A minibinder against the YtzH-like protein of Bacillus taeanensis

The starting design was a 72-residue minibinder that laid its first strand alongside an extended segment of the YtzH-like protein and the face of its sheet against the target's helices. All structures and binding effects described here were predicted by evaluating modelled interfaces, and none was measured.

Target: MNKYNLKKGVHFMPINNQDKIKLLHDLLEDHQLDCCGTASECEQIARLALSLIENGQLNYETNEILSQIKEYSISGSSHAELDTHIKNNQQYLTGWVSSLDQLT

Starting design: SDDLEFISVDVKLEPDGTITLTIDDLKYVDKVYAISDGGTSRAEILEQKGNTVTIRLKKPPKKIVLMYVPKN

Predicted starting complex, target first:
């Protein structure tokens, strides 16, 4: 990619599926623990989840969880009361975080 | 457009725990994450100028991930 930094000792790499899963887990855990977030965070979560689904390397049950996470995040990115949305989904967030933790 | 991109960096920190990165098409960096065995943490962004960003980390990570907006 033409945006790579060619300075000595610095190598830019594409983000892999393991990195996406870990980042997704930690972003959702922040929502679970803090009960607040931002529309930008929701957009990041939705893009990570969609990227993992489209990669096609994960099993059906994991893709179902990722689809639920994506829908939660899309809804959150446009929600008038985002903190209420996050609070209303606490039981789902707990389950999603636990499931993603088992994949890392 | 505000399309976020994710890119990872394999880097060595300066002795004071900082690193300055250059991204040719950088509009701005939204967030920087440090991935380690103990979990993921948000790195501190000290400065952004032009196409460069300076970040601080308390300890060496396994990997740094930048969420940034490219120019275009």
């Amino acid at each position: 990619m033409n945006k790579y930094n060619l300075k000595k000792g610095v190598h830019f790499m594409p983000i892999n599926n393991q990195d996406k899963i870990k980042l997704l887990h930690d972003l959702l855990e922040d929502h679970q623990l803090d009960c607040c977030g931002t529309a930008s965070e929701c957009e990041q979560i939705a893009r990570l989840a969609l990227s993992l689904i489209e990669n096609g390397q994960l099993n059906y049950e994991t893709n179902e969880i990722l689809s639920q996470i994506k829908e939660y995040s899309i809804s959150g990115s446009s929600h008038a009361e985002l903190d209420t949305h996050i609070k209303n989904n606490q039981q789902y967030l707990t389950g999603w975080v636990s499931s993603l933790d088992q994949l890392t | 457009s505000d399309d976020l991109e994710f890119i990872s960096v394999d880097v060595k920190l300066e002795p004071d725990g900082t690193i300055t990165l250059t991204i040719d098409d950088l509009k701005y960096v939204d967030k920087v994450y440090a991935i380690s065995d103990g979990g993921t943490s948000r790195a501190e962004i000290l400065e952004q100028k032009g196409n460069t960003v300076t970040i601080r980390l308390k300890k060496p990570p396994k990997k740094i991930v930048l969420m940034y907006v490219p120019k275009n």

Binder Ser8 and Asp10 paired through their backbones with target Met13 and His11, while Ile7, Val9 and Ile23 gathered around target Phe12. Binder Phe6 lay among the target's Ile15, Leu23, Gln44 and Leu48, and Tyr33 covered its Leu23 and Leu27. Binder Thr40 hydrogen-bonded to target Asp26, and salt bridges joined binder Asp3, Arg42 and Lys63 to target Arg47, Glu41 and Asp19, respectively. Each mutant was made from, and compared with, the best design so far, called the template.

1. The mutant V9P/I23V/M67L scored below the template. Binder Val9 and Ile23 had rested on target Phe12, and Met67 on target Gln44, but the mutant could not be placed reliably. Proline lacks a backbone NH and may have distorted the pairing strand, although the three substitutions were not separated.

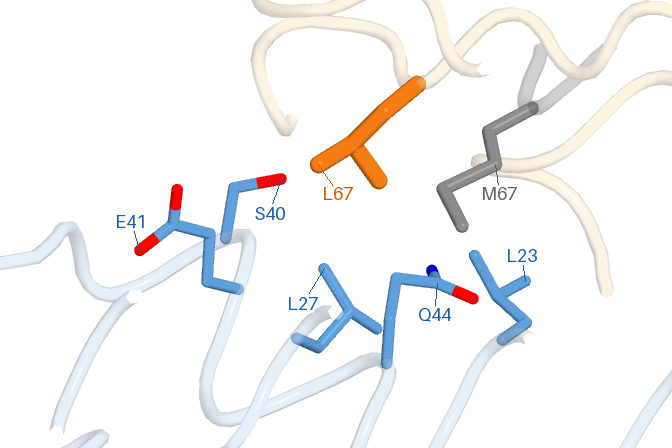
M67L is shown near target Leu23, Leu27 and Gln44, with the old side chain gray, the new one orange and target residues blue. Only one of the repeated predictions is pictured each time, with dashes for its possible hydrogen bonds; the text counts only contacts that most of the models share.

2. V9F scored about level with the template, which was retained. The new ring met target Leu6 instead of Phe12, and binder Lys12 and Thr20 gained backbone hydrogen bonds near the target's N-terminus. One set of contacts seems to have been traded for another of similar worth.

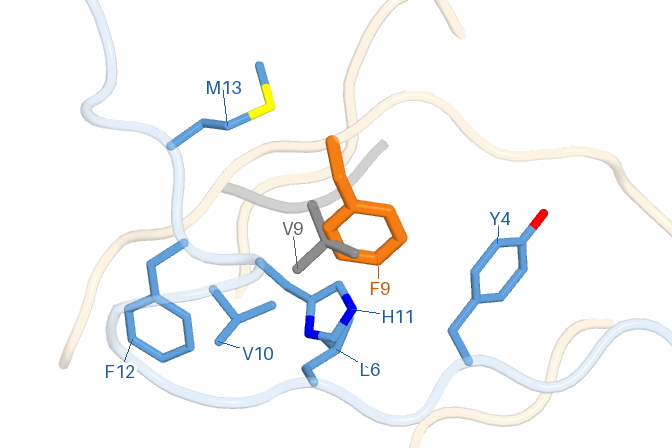
V9F is shown with target Tyr4, Leu6 and Phe12.

3. The calculation favored I19L/M67V, which became the template. Binder position 19, in the second strand, made no lasting target contact with either side chain. Val67 still lay against target Gln44, and binder Tyr33 gained a hydrogen bond to that glutamine. The shorter valine may have made room for this bond, but neither substitution was tested alone.

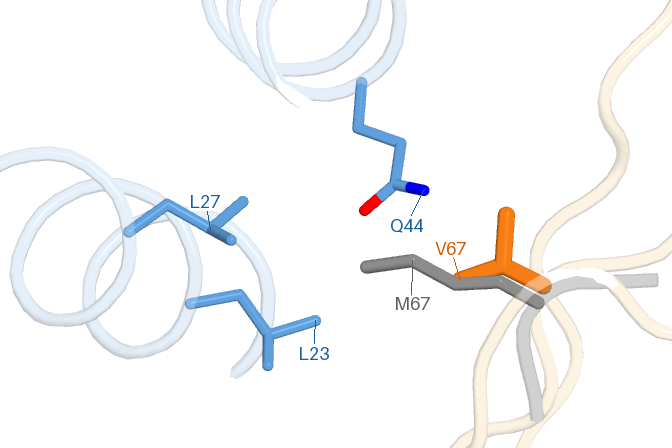
M67V is shown with target Leu23, Leu27 and Gln44.

4. T40E was strongly disfavored. Binder Thr40, in the fourth strand, had nestled against target Asp26 and hydrogen-bonded to it through both backbone and side chain; with glutamate, no dependable binding mode emerged. Replacing a hydroxyl donor with a carboxylate probably turned attraction into repulsion.

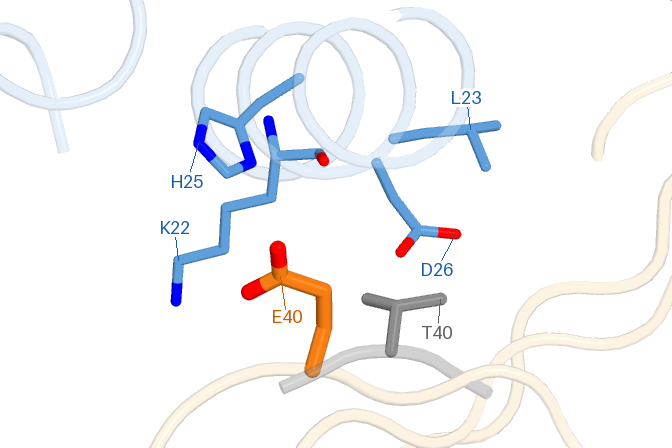
T40E is shown with target Lys22, Leu23 and Asp26.

5. S8F/L21V scored far below the template. Binder Ser8 had bonded to the backbone of target Met13 through its hydroxyl as well as its main chain, whereas Leu21 only grazed target Val10 and Phe12. The mutant's placement was uncertain. Phenylalanine cannot replace the hydroxyl bond and may have crowded the paired strands, though L21V could have contributed.

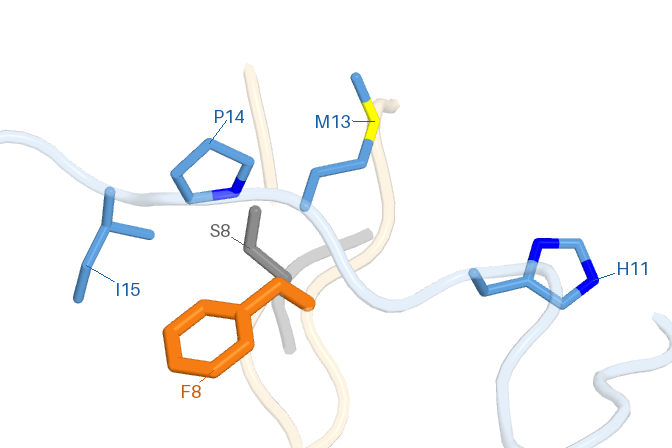
S8F is shown with target Met13, Pro14 and Ile15.

6. With S8I/D10P, the design fell far below the template. Both binder positions had paired with the target backbone, at Met13 and His11, and no convincing complex was now obtained. Isoleucine removed a hydroxyl and proline an amide hydrogen, so either could have undermined the pairing.

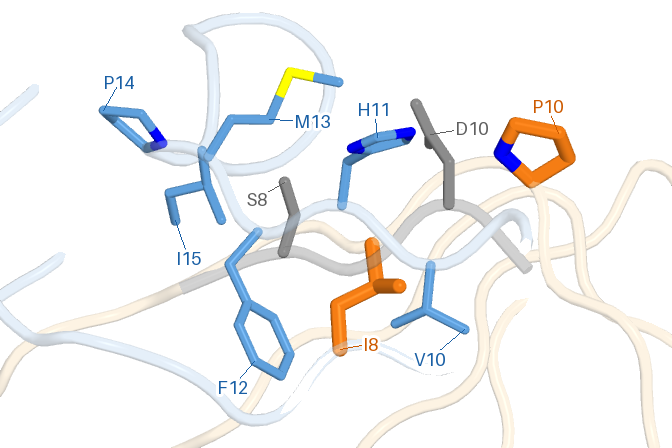
S8I and D10P are overlaid on the template's pose beside target His11, Phe12 and Met13.

7. D2N/D30P/I35M scored far above the template and replaced it. Binder Met35, in the third strand, reached target Asp19 as well as Lys22, which isoleucine had already touched. In the loops, Asn2 gave up a faint contact with target Glu43, and Pro30 merely brushed target Ser40, where aspartate had hydrogen-bonded to Ser40 and Gln44. Methionine's reach, a stiffer loop or less negative charge near an acidic surface might each have helped.

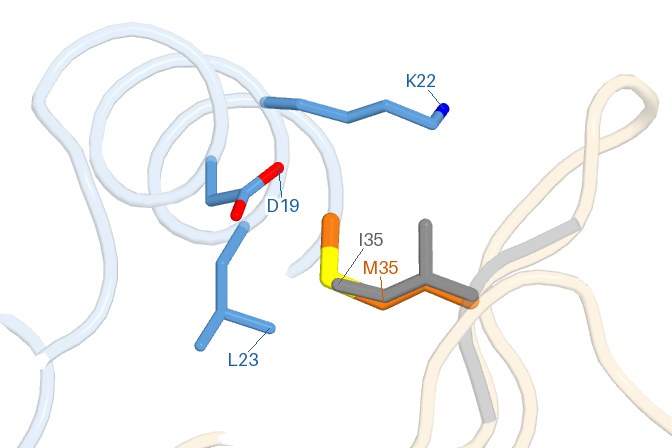
I35M is shown with target Asp19, Lys22 and Leu23.

8. The calculation strongly disfavored F6D/E14Y/G39Y. Binder Phe6 had lain among target Ile15, Leu23, Gln44, Arg47 and Leu48, while Glu14 had no steady partner and Gly39 skimmed target Lys22 and Asp26. The mutant found no well-defined position. Burying a carboxylate in the largely nonpolar site was a likely cause, though a tyrosine in place of glycine could also have clashed.

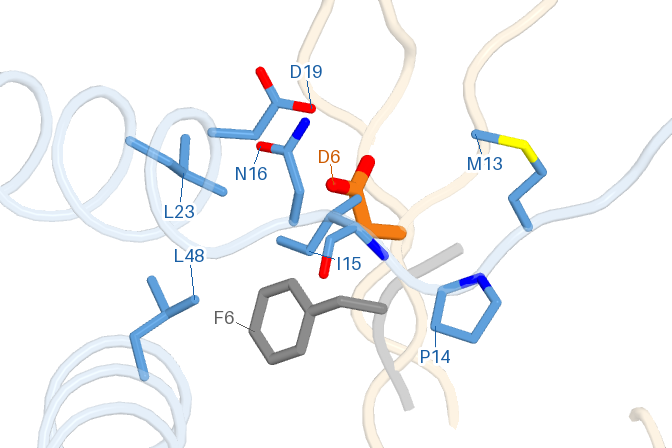
F6D is overlaid on the template's pose among target Ile15, Leu23 and Leu48.

9. E14L/P30N scored well below the template, by a large margin. Yet binder Leu14 gained contact with target Tyr4, and Asn30 restored hydrogen bonds to target Ser40 and Gln44. These contacts do not explain the loss. Proline may have served by shaping its loop, but that effect was not isolated.

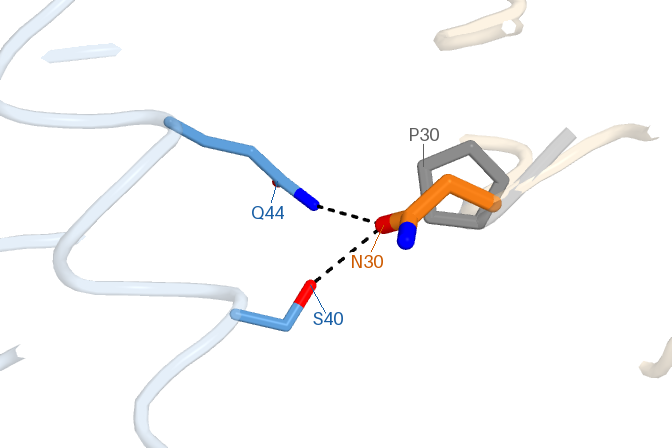
P30N is shown with target Ser40 and Gln44.

10. L4N/Y33R was heavily disfavored. Binder Leu4 had leaned on target Glu43, Gln44 and Arg47, and Tyr33 had covered target Leu23 and Leu27 while bonding to Gln44. The mutant could not be docked with confidence. Both substitutions removed nonpolar surface, and arginine's charge presumably suited the leucine patch poorly.

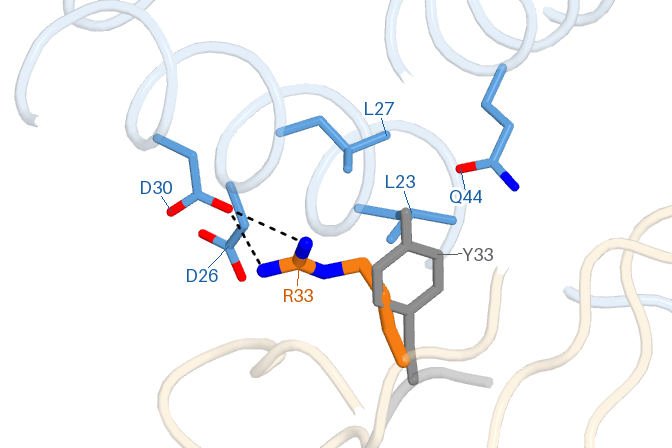
Y33R is shown with target Leu23, Leu27 and Gln44.

11. F6Y/S8E/L46I scored far below the template, and its mode of binding was unresolved. Tyrosine added a hydroxyl where binder Phe6 had met target Ile15, Leu23 and Leu48, and glutamate could not donate the Ser8 side-chain bond to target Met13. Either seemed a likelier cause than the change at binder position 46, which had made no regular target contact.

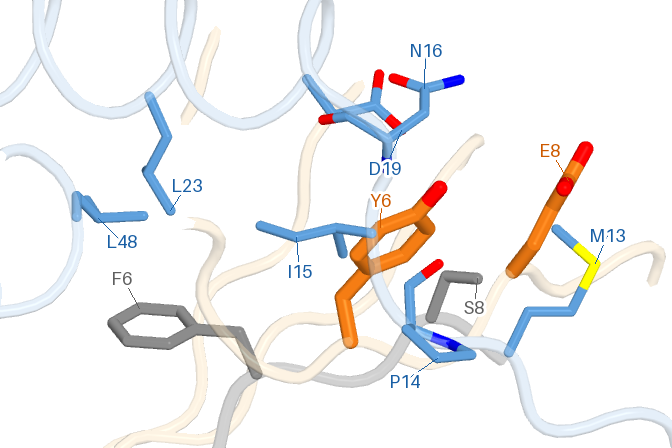
F6Y and S8E are overlaid on the template's pose near target Met13, Ile15, Leu23 and Leu48.

12. The pair V9F/M35V was strongly disfavored. Binder Val9 had touched target Phe12, and Met35 target Asp19 and Lys22; the mutant gave no trustworthy arrangement. Because V9F alone had been neutral, suspicion fell on the short valine at position 35, although the template had changed since that test.

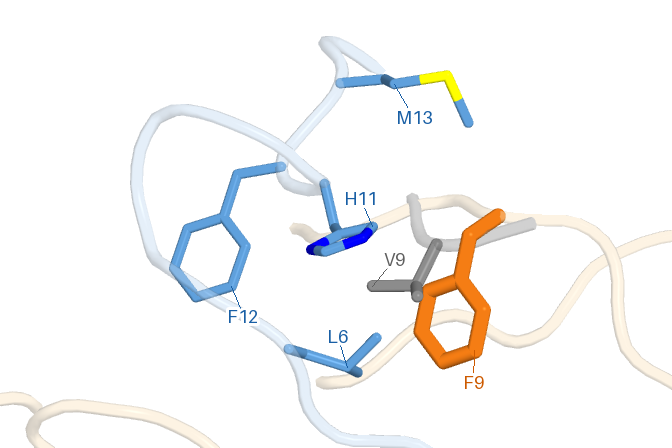
V9F is shown with target Leu6, Phe12 and Met13.

13. V9A made no appreciable difference, and the template stood. Binder Ala9 still touched target Phe12. Together with the neutral V9F mutant, this suggested that side-chain size mattered little at this strand position.

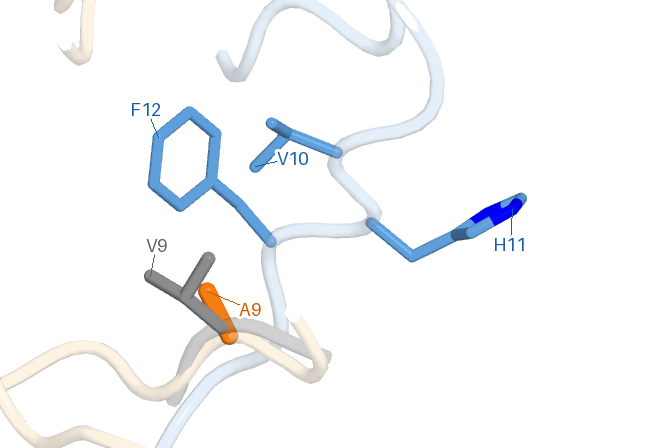
V9A is shown with target Val10, His11 and Phe12.

14. K31R scored above the template and was carried forward. Binder Lys31, in the third strand, had scarcely reached target Gln44, whereas arginine lay against target Glu41 and formed a salt bridge with it. Binder Asp10 also regained its backbone bond to target His11, while Arg42 lost a bridge to target Asp30. The longer side chain and broad guanidinium group probably suited the carboxylate better.

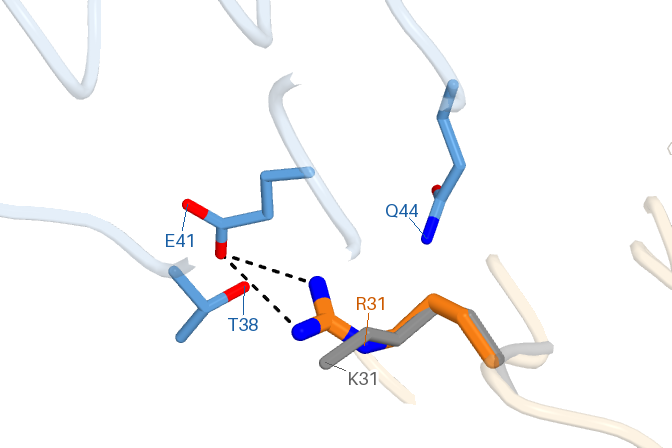
K31R is shown with target Thr38, Glu41 and Gln44.

15. N2F/Y33S was disfavored. Binder Phe2 gained contact with target Glu43 and a backbone bond to Arg47, but Ser33 hardly reached target Leu23, giving up tyrosine's hold on Leu27 and Gln44. Binder Arg31 shifted onto target Leu27 and, with Arg42, bridged target Asp30, while Thr40 lost its hydrogen bonds to target Asp26. Removing the ring at position 33 apparently cost more than these gains repaid.

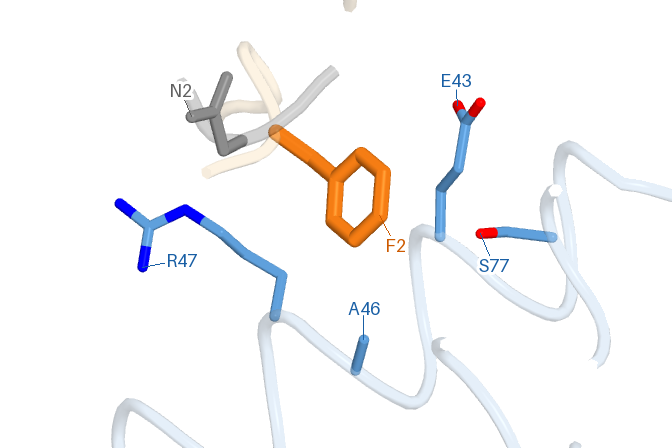
N2F is shown with target Glu43, Ala46 and Arg47.

16. S8W/D25W scored far below the template. Binder Ser8 had bonded to target Met13, and the loop residue Asp25 had rested against target Lys3; no credible complex was predicted for the mutant. The indoles may have been too bulky, and they also removed a hydroxyl and a charge complementary to lysine.

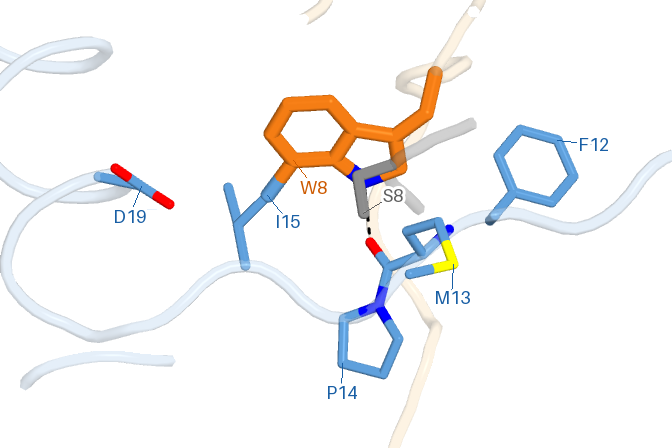
S8W is shown with target Phe12, Met13 and Ile15.

17. The calculation strongly disfavored S8W/P30H/V65I. Binder Trp8 lay on target Met13 and Ile15 without serine's hydrogen bonds, Ile65 moved from target Ile15 to Leu23, and His30 only grazed target Ser40. The whole binder shifted: Arg42 regained its bridge to target Asp30, but Leu4 lost contacts with target Glu43 and Arg47, and Glu5 its bridge to target Lys3. Added bulk plausibly pried the paired strands apart.

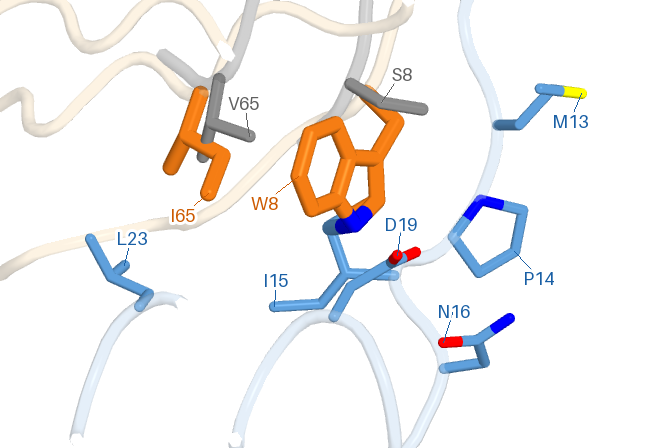
S8W and V65I are shown with target Met13, Ile15 and Leu23.

The best design was mutant 14, which carried D2N, I19L, D30P, K31R, I35M and M67V. It scored far above the starting design, and its interface was predicted with confidence.

Final design: SNDLEFISVDVKLEPDGTLTLTIDDLKYVPRVYAMSDGGTSRAEILEQKGNTVTIRLKKPPKKIVLVYVPKN

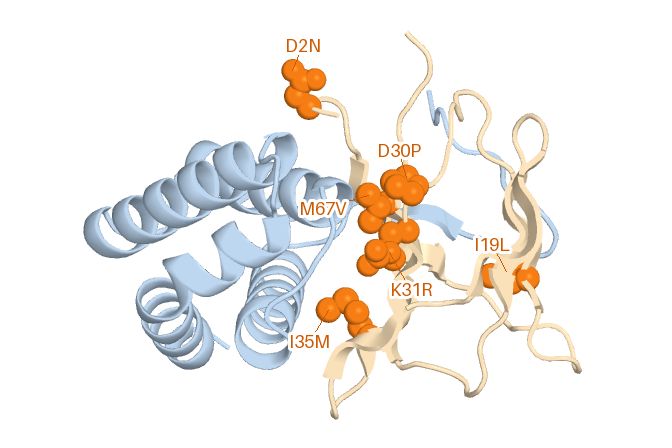
The final complex is shown with the target pale blue, the binder pale orange and the side chains that differ from the start as orange spheres.

The predictions favored a binder that paired a strand with target His11 to Met13 and kept a small hydroxyl side chain at position 8. Every mutant replacing that serine scored far lower, although each carried other substitutions. Against the helices, the preferred designs held Phe6 in the site lined by target Ile15, Leu23 and Leu48, and Tyr33 over target Leu23 and Leu27, bonded to Gln44. Around these, the calculation favored threonine at binder position 40 facing target Asp26 and arginine at 31 facing target Glu41. Pro30, Met35 and Val67 belonged to improved binders without being individually proven, and position 9 accepted small or large nonpolar side chains. The predictions argued against an acid facing target Asp26 and, less directly, against proline in the pairing strand, bulk at position 8, and charged or small polar replacements for the two aromatic anchors.